A phenylalanine makes a good starting point for reading this site. It is a large, flat, greasy side chain on a helix of the target, the CRISPR system Cms protein Csm2 from Cruoricaptor ignavus, and it sits among charged neighbors. A binder must cover the grease while answering the charges around it. The binder here is a small protein of 64 residues, built mostly of helices.

Target sequence: MPTMTEMANDVKTKYFSQTFDNLLKLGDSEKAKDMDIDKTFKDIEGFIEYTYATNNPNRKQESITTHQLRNVFSKIVGVKEVSELKMIRPNLAYISARQSNKKAKEFMSFVDLLIQNVNSKEQLESFKKTMEAFVAYHKFHK

Starting binder, the first template: MAISEEERRERRRRFFRRYRPLFLDPGFTPMEVLVILRAKGQASSDFQESLISVSEEEKEEYLR

Computed backbone of the complex, before any changes:
């Protein structure tokens, strides 16, 4: 069984090899104008499509439910300080440990990796926008 | 490309006001509107940059 760190790094390498840093720049208007926005959102779409798709070809149910995703997002949206965000990490580890679904574990592990990389207020706002994009792509995915 | 911050703010204002009904009912977030418009091929570079760069204070002002 891969660790949370291993799962998170695998997601980073597979889906965000050129765009990972952009996920923490979306709320910084000076940095956002210099990034490849289309590539960044295509990578987000591809990752969320992976989290939606089942590994079992006979099942079409979401691997991460809308409820699970919104629950994580609700803990994040009200955070105003970087230190508050870091305090969410034990909750994510607990939620991840309770998942039987590999893709749900990978999702939670990747969110934890993003949180580990938030060290400024600008990155906090960017992280929130990235989470909002995850929710949006999941909501509107066919 | 040396557009002023005032011009960038005015672009953000126009885009949010153009799509104001979607933000009010059914109450889509800016990122939800972006995802919808990207799927339709209607998300211009200026609009994407405007949605990404908007602050919460600006969003509240434009949707008031």

That phenylalanine is the target's F41. Around it lie the target's I37, D38 and K129, with a second aromatic patch at Y137 and F140. In the starting model, the binder's helix 2 does much of the covering. M31 packs against F41, K129, E132 and A133, while R38 pairs with D38 and also touches F41 and Y137. E32 forms a salt bridge with K139. From helix 3, I52 reaches L26, I37 and F41, and Q48 hydrogen-bonds to D38.

Everything here, structures and outcomes alike, is computed rather than measured: each verdict reflects how a structure prediction model rates the variant's interface. Each trial changes the template, which is the best design so far, and a variant replaces it only if it is predicted to be better.

Trial 1: A43I

The swap puts a larger, branched side chain in the binder's loop between helices 2 and 3. It is predicted to be deleterious, so the template stays as it was. A43 has no lasting contact with the target, and the model does not place the I43 variant with confidence. The contacts therefore don't explain the result. What can be said is that a position away from the interface is not automatically free to change.

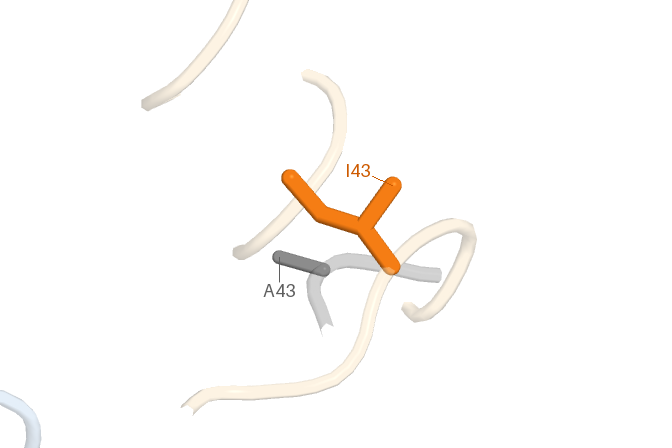
Close-up of A43I, with the old side chain in gray and the new one in orange; target residues are colored blue in these views, but none is close enough to be drawn here. Only one of the repeated predictions is pictured each time, with dashes for its possible hydrogen bonds; the discussion ignores those that don't recur across predictions.

Trial 2: M31Q

Here the binder's M31, in the middle of the helix 2 contact surface, becomes glutamine. The swap is predicted to be deleterious, and the template is kept. M31 lies against the target's F41, K129, E132 and A133. Glutamine is similar in length but polar, so it is probably a poorer partner for F41 and A133. The variant's placement is uncertain, so no replacement contacts can be read.

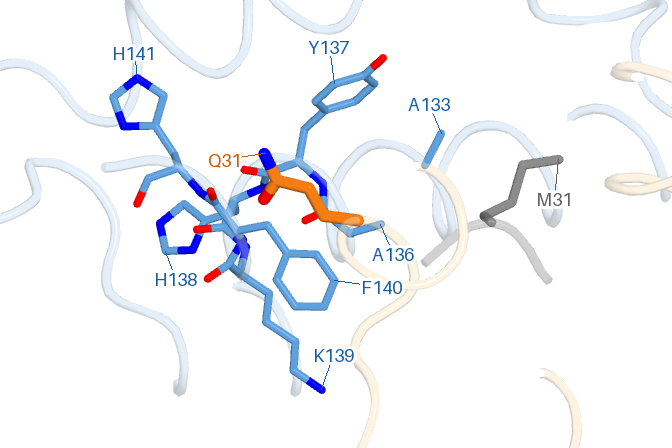
Close-up of M31Q, the variant laid onto the earlier design's pose, with the target's A133, A136, Y137 and F140 among the residues drawn.

Trial 3: A2E, A39R

Two alanines change together: A2 near the start of the binder, and A39 toward the end of helix 2. The pair is predicted to be beneficial and becomes the new template. Neither alanine touches the target in a lasting way. E2 still doesn't, but R39 packs against the target's F140 and H141 and its side chain hydrogen-bonds to the backbone of F140. A long side chain plausibly reaches a surface that alanine is too short for. Elsewhere, I52 loses its backbone hydrogen bond to K129. Because the swaps arrive together, the gain can't be assigned to R39 alone.

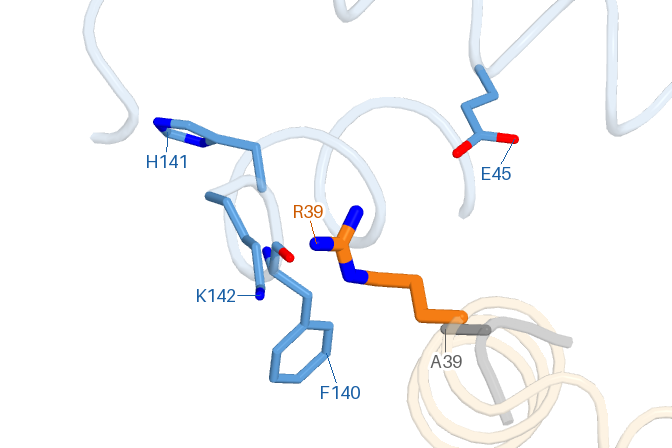
Close-up of A39R, with the target's E45, F140, H141 and K142 drawn.

Trial 4: R8W

On helix 1 of the binder, R8 gives way to tryptophan, trading a positive charge for a large aromatic ring. The swap is predicted to be neutral, and the template doesn't change. In this template R8 sits near the target's K33, two positive charges side by side, and W8 makes no lasting contact. Removing a mild repulsion without gaining a new partner may leave little net effect.

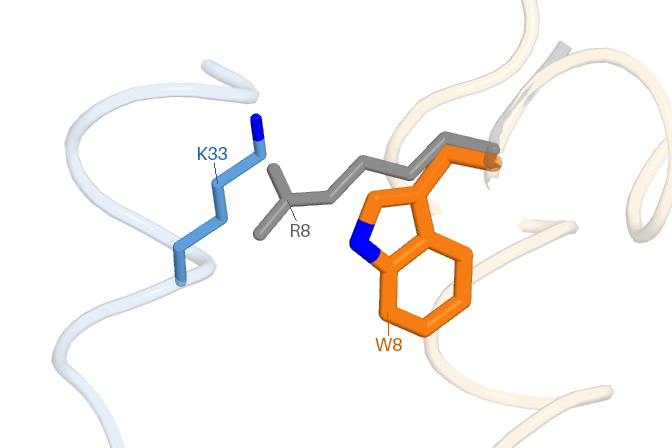
Close-up of R8W, with the target's K33 drawn.

Trial 5: R39A, Q42L, Q48M, L51M

Four swaps span the end of helix 2, the following loop and helix 3. Together they are predicted to be strongly deleterious, and none is carried forward. R39 has the clearest contacts to lose: its packing on the target's F140 and H141 and its bond to the F140 backbone. Q48 only grazes I37, D38 and F41 in this template, L51 only brushes K129, and Q42 touches nothing lasting. Alanine is too short to replace R39's reach, which may contribute, but the variant has no reliable pose and the four effects can't be separated.

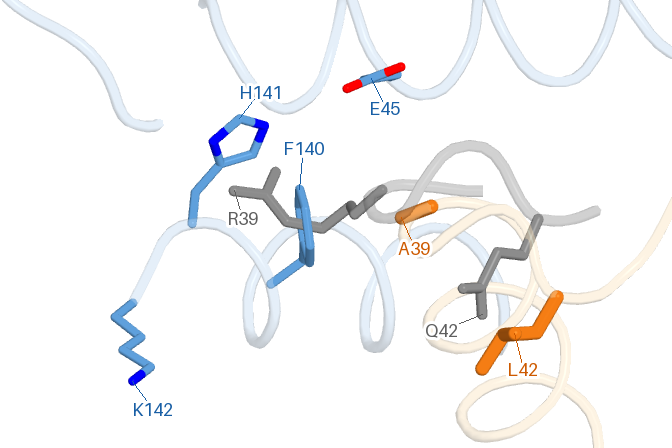
Close-up of R39A and Q42L, with the target's E45, F140, H141 and K142 drawn.

Trial 6: R9E, R39S, E49G, I52V

This set reverses a charge on helix 1, shortens R39 again, strips the side chain from E49 and trims I52 by one carbon. The combination is predicted to be strongly deleterious, so the template holds. R9 has no lasting target contact and E49 only skims I37, whereas R39 holds F140 and H141, and I52 packs against L26 and I37. Serine, like alanine, is too small to span R39's contacts, a possible part of the loss. With no trustworthy pose, the share of each swap remains unknown.

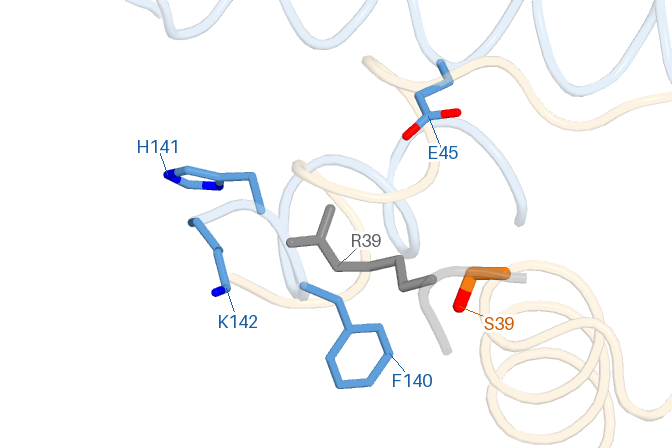
Close-up of R39S, the variant laid onto the earlier design's pose, with the target's E45, F140, H141 and K142 drawn.

Trial 7: R11I

A charged residue on the binder's helix 1 becomes a greasy one. The swap is predicted to be beneficial, and I11 joins the template. Neither R11 nor I11 touches the target in a lasting way, so any benefit must be indirect. Elsewhere, F28 and E32 now pack on the target's K139 and Q48 hydrogen-bonds to D38, while L34 loses F41 and V35 loses F140. These mixed changes accompany the improvement but don't establish its cause.

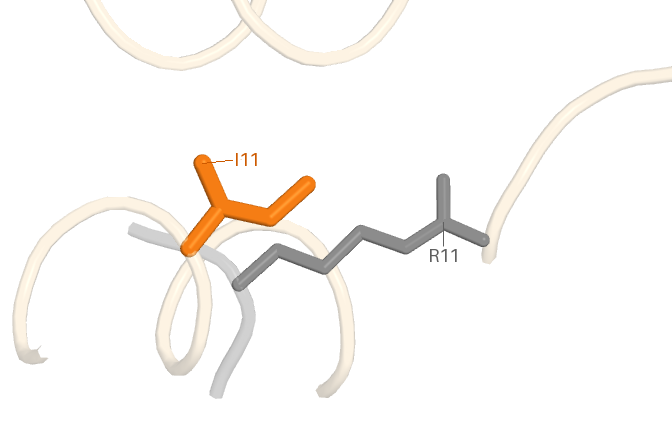
Close-up of R11I, with no target residue close enough to be drawn.

Trial 8: S53P

Near the end of the binder's helix 3, S53 becomes proline. The swap is predicted to be deleterious and is not kept. S53 packs on the target's S29; P53 makes no lasting contact, and the whole binder shifts. F28 loses K139, and E32 loses both A136 and K139. Proline is rigid and lacks the backbone hydrogen that helices normally use, so it may disturb the helix here.

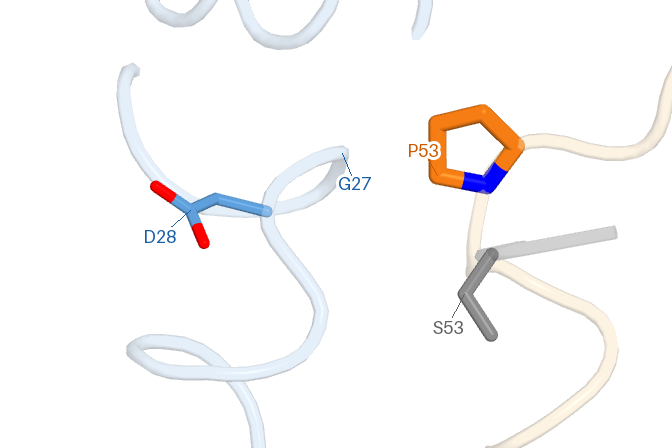
Close-up of S53P, the old binder laid onto the new pose, with the target's G27 and D28 drawn.

Trial 9: V54L

The next residue along, V54, sits in the loop after helix 3 and becomes the slightly larger leucine. This is predicted to be deleterious, so V54 remains. Its backbone hydrogen-bonds to the target's K129, whereas L54 only grazes that residue. The extra bulk may push the backbone out of position. L34 regains F41, but F28 loses K139, the binder's E49 loses A32 and I52 loses I37.

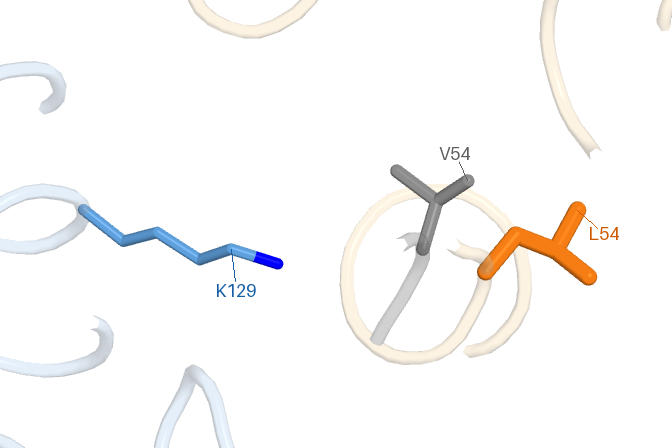
Close-up of V54L, with the target's K129 drawn.

Trial 10: E49A, V54L

V54L returns, now alongside E49A on helix 3. The pair is predicted to be deleterious, and the template is unchanged. E49 packs on the target's A32 and K33, while A49 merely touches A32, as expected for a much smaller side chain. L54 again lacks the backbone bond to K129. Since V54L alone is already predicted to be harmful, this trial can't show how much E49A adds.

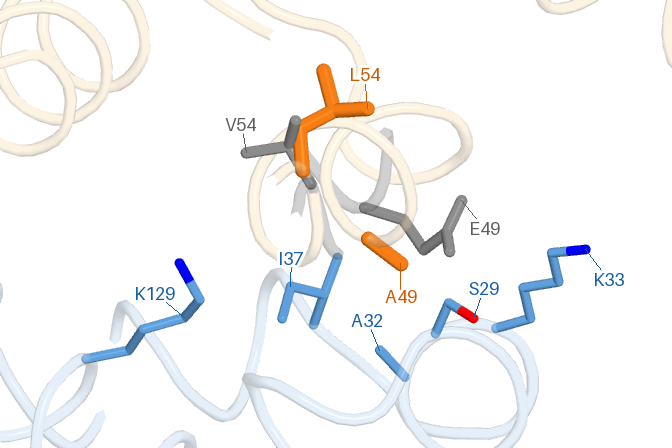
Close-up of E49A and V54L, with the target's S29, A32, K33, I37 and K129 drawn.

Trial 11: S45H, E49L, I52V, E56P

Three swaps fall on helix 3 and one, E56P, on helix 4. Together they are predicted to be strongly beneficial, and all four enter the template. H45 packs on the target's I37 and its side chain hydrogen-bonds to the backbone of M35, where S45 had only slight contact. L49 keeps E49's packing on A32 and K33 and adds I37. V52 gives up I37 but keeps L26, F41 and its backbone bond to K129. P56 packs on E125, replacing a glutamate that sat close to the like-charged E125 and E132. Better greasy cover and less repulsion are a reasonable reading, though the credit can't be divided among the four.

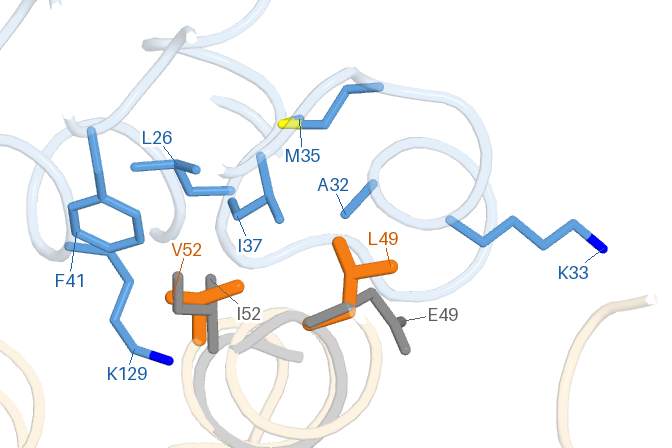
Close-up of I52V and E49L, with the target's L26, A32, K33, M35, I37, F41 and K129 drawn.

Trial 12: L49A, S53P

The new L49 is cut back to alanine, and proline is tried again at position 53. The pair is predicted to be strongly deleterious, leaving the template intact. L49 covers the target's A32, K33 and I37, and S53 packs on S29. Alanine offers less surface and proline may again strain the helix, but the binder's placement is unreliable and the two losses can't be weighed separately.

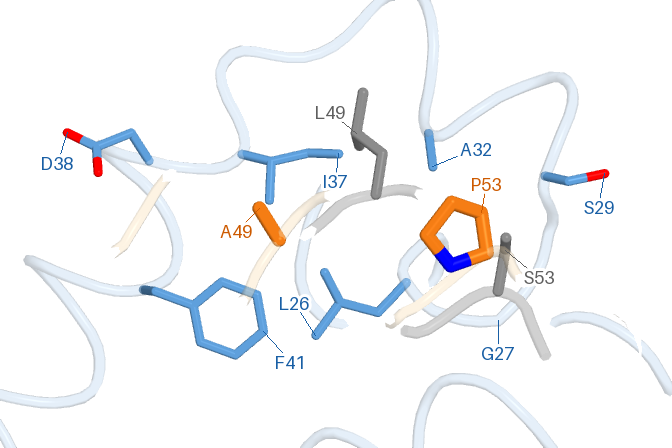
Close-up of S53P and L49A, with the target's L26, G27, S29, A32, I37, D38 and F41 drawn.

Trial 13: Q48L

A single swap on helix 3 replaces a polar side chain with a greasy one of similar size. It is predicted to be strongly deleterious, so Q48 stays. Q48 packs on the target's I37 and hydrogen-bonds to D38. Leucine could still offer grease to I37, but its side chain can't hydrogen-bond to D38, which likely matters beside a charged residue. The model gives no dependable pose for L48.

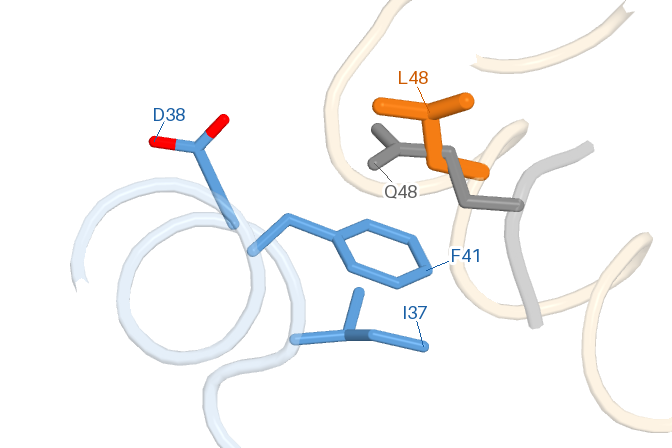
Close-up of Q48L, with the target's I37, D38 and F41 drawn.

Trial 14: M31A, V35I, H45S, V52S

Two helix 2 residues and two helix 3 residues change at once, and three of them become smaller. The set is predicted to be strongly deleterious, and nothing is carried forward. In the template M31 covers F41, K129, E132 and A133; V35 packs on A136 and Y137; H45 holds I37 and the M35 backbone; V52 packs on L26 and F41. Lost greasy surface at M31 and V52 is a plausible contributor. The pose is too uncertain to say more.

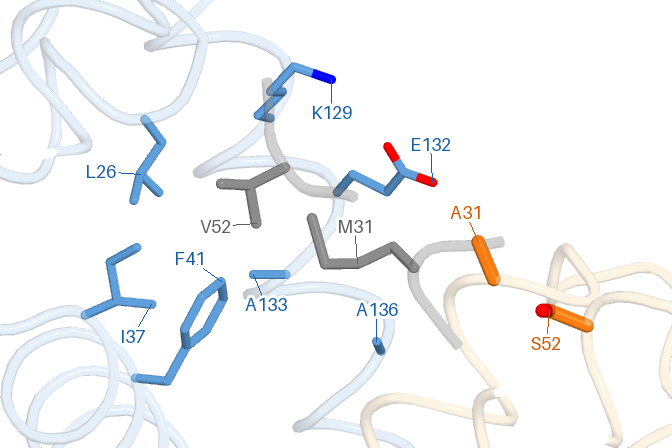
Close-up of M31A and V52S, with the target's L26, I37, F41, K129, E132, A133 and A136 among the residues drawn.

Trial 15: E2D, E32M, R39E, Q48Y

These four swaps touch the binder's first loop, helix 2 and helix 3. They are predicted to be strongly deleterious together, and the template survives. This time the new contacts can be read. D2 loses E2's salt bridge with the target's K33, and M32 loses E32's salt bridge with K139. R39 pairs with E45, but E39 places a negative charge near it. Y48 packs on L26, I37 and F41 and bonds to the L26 backbone, yet the bond from Q48 to D38 is gone. Lost charge pairing is the likeliest common thread, even though T29 gains a hydrogen bond to E132.

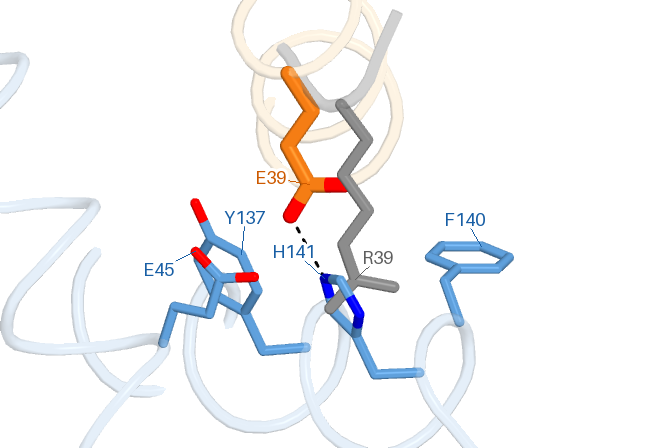
Close-up of R39E, with the target's E45, Y137, F140 and H141 drawn.

Trial 16: R8Y, R39H, L51K, V52T

Helix 1, helix 2 and helix 3 all change here. The combination is predicted to be strongly deleterious, and the template carries on without it. R8 and L51 have only light contact with the target's K33 and K129. R39 has more at stake: E45, Y137, F140 and the F140 backbone. V52 packs on L26 and F41. Histidine is shorter than arginine and threonine more polar than valine, so both may fit less well, but no confident pose exists to test this.

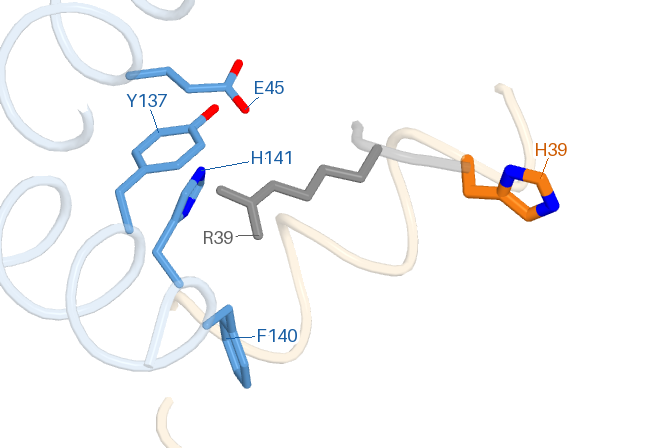
Close-up of R39H, the variant laid onto the earlier design's pose, with the target's E45, Y137, F140 and H141 drawn.

Trial 17: S53P

Proline at position 53 is now tried alone in the current template. It is predicted to be strongly deleterious, and S53 is retained. Local contact is not the problem: P53 packs on the target's S29 and also on its G27. The losses lie elsewhere, where F28 leaves K139, R39 leaves Y137 and H45 loses its bond to the M35 backbone. The binder's own G27 gains a backbone bond to K139. A strained helix would fit this pattern, as it would the earlier proline trials.

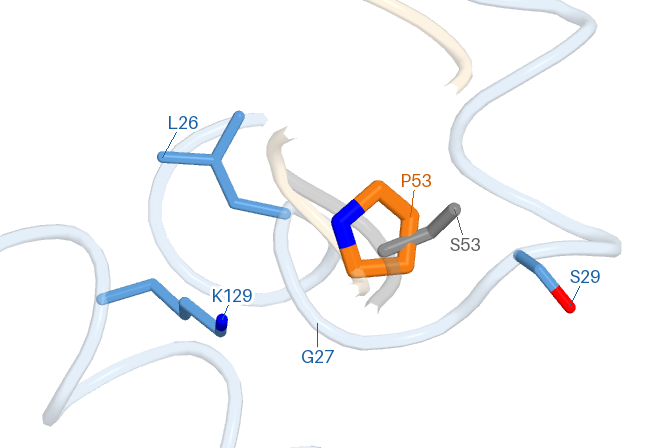
Close-up of S53P, with the target's L26, G27, S29 and K129 drawn.

Trial 18: F28Y, M31F, I36A, L51R

Two swaps alter aromatic content, one shrinks a greasy residue and one adds a positive charge. Together they are predicted to be strongly deleterious, so the template is kept. F28 packs on the target's K139 and F140, I36 also packs on F140, and M31 fills its usual place by F41 and A133. L51R puts a positive charge near K129, and I36A removes greasy surface; either may hurt. The uncertain pose leaves their shares unresolved.

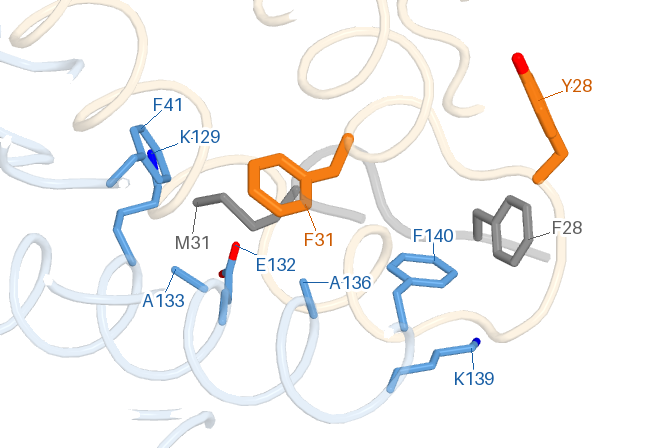
Close-up of M31F and F28Y, the variant laid onto the earlier design's pose, with the target's F41, K129, E132, A133, K139 and F140 among the residues drawn.

The best design

The overall best is the template formed in trial 11. It carries A2E, A39R, R11I, S45H, E49L, I52V and E56P, and is predicted to be far better than the starting binder.

Final binder: MEISEEERREIRRRFFRRYRPLFLDPGFTPMEVLVILRRKGQASHDFQLSLVSVSPEEKEEYLR

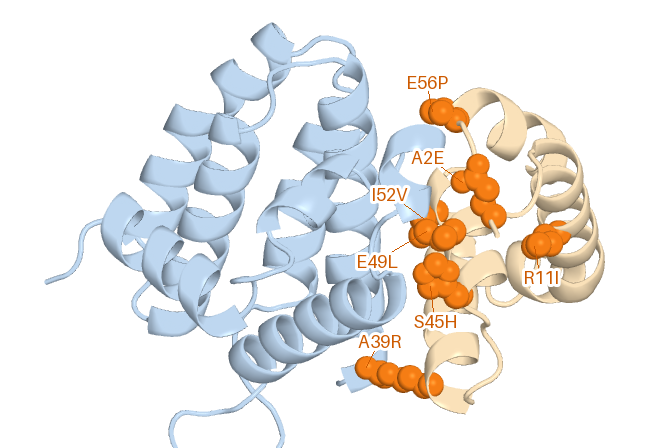
The whole final complex, with the target in pale blue, the binder in pale orange and the side chains that differ from the start shown as orange spheres.

What this target wants from a binder

The predictions favor a greasy center with well-matched polar contacts around it. Around the target's F41, M31 is the best side chain tried: glutamine alone is predicted to be harmful, and alanine and phenylalanine fail only within larger sets. At position 52, valine belongs to the best design, while serine and threonine appear only in losing groups. Leucine at 49 suits the A32, K33 and I37 surface, though its benefit was never isolated.

Position 48 calls for a side chain that can hydrogen-bond to D38. Glutamine does; leucine alone is predicted to be strongly harmful, and methionine and tyrosine appear in losing sets. At 39, a long, positive arginine can meet E45 and F140, and every set that replaces it loses, though never in isolation. E2 and E32 pair with K33 and K139, and R38 pairs with D38, but R38 was never varied.

The clearest things to avoid are proline at 53, harmful alone in two templates, and leucine at 54, where valine's backbone meets K129. Isoleucine at 43 is also disfavored, for reasons the contacts don't show. Like charges facing each other look unwise, but that remains an inference from grouped swaps.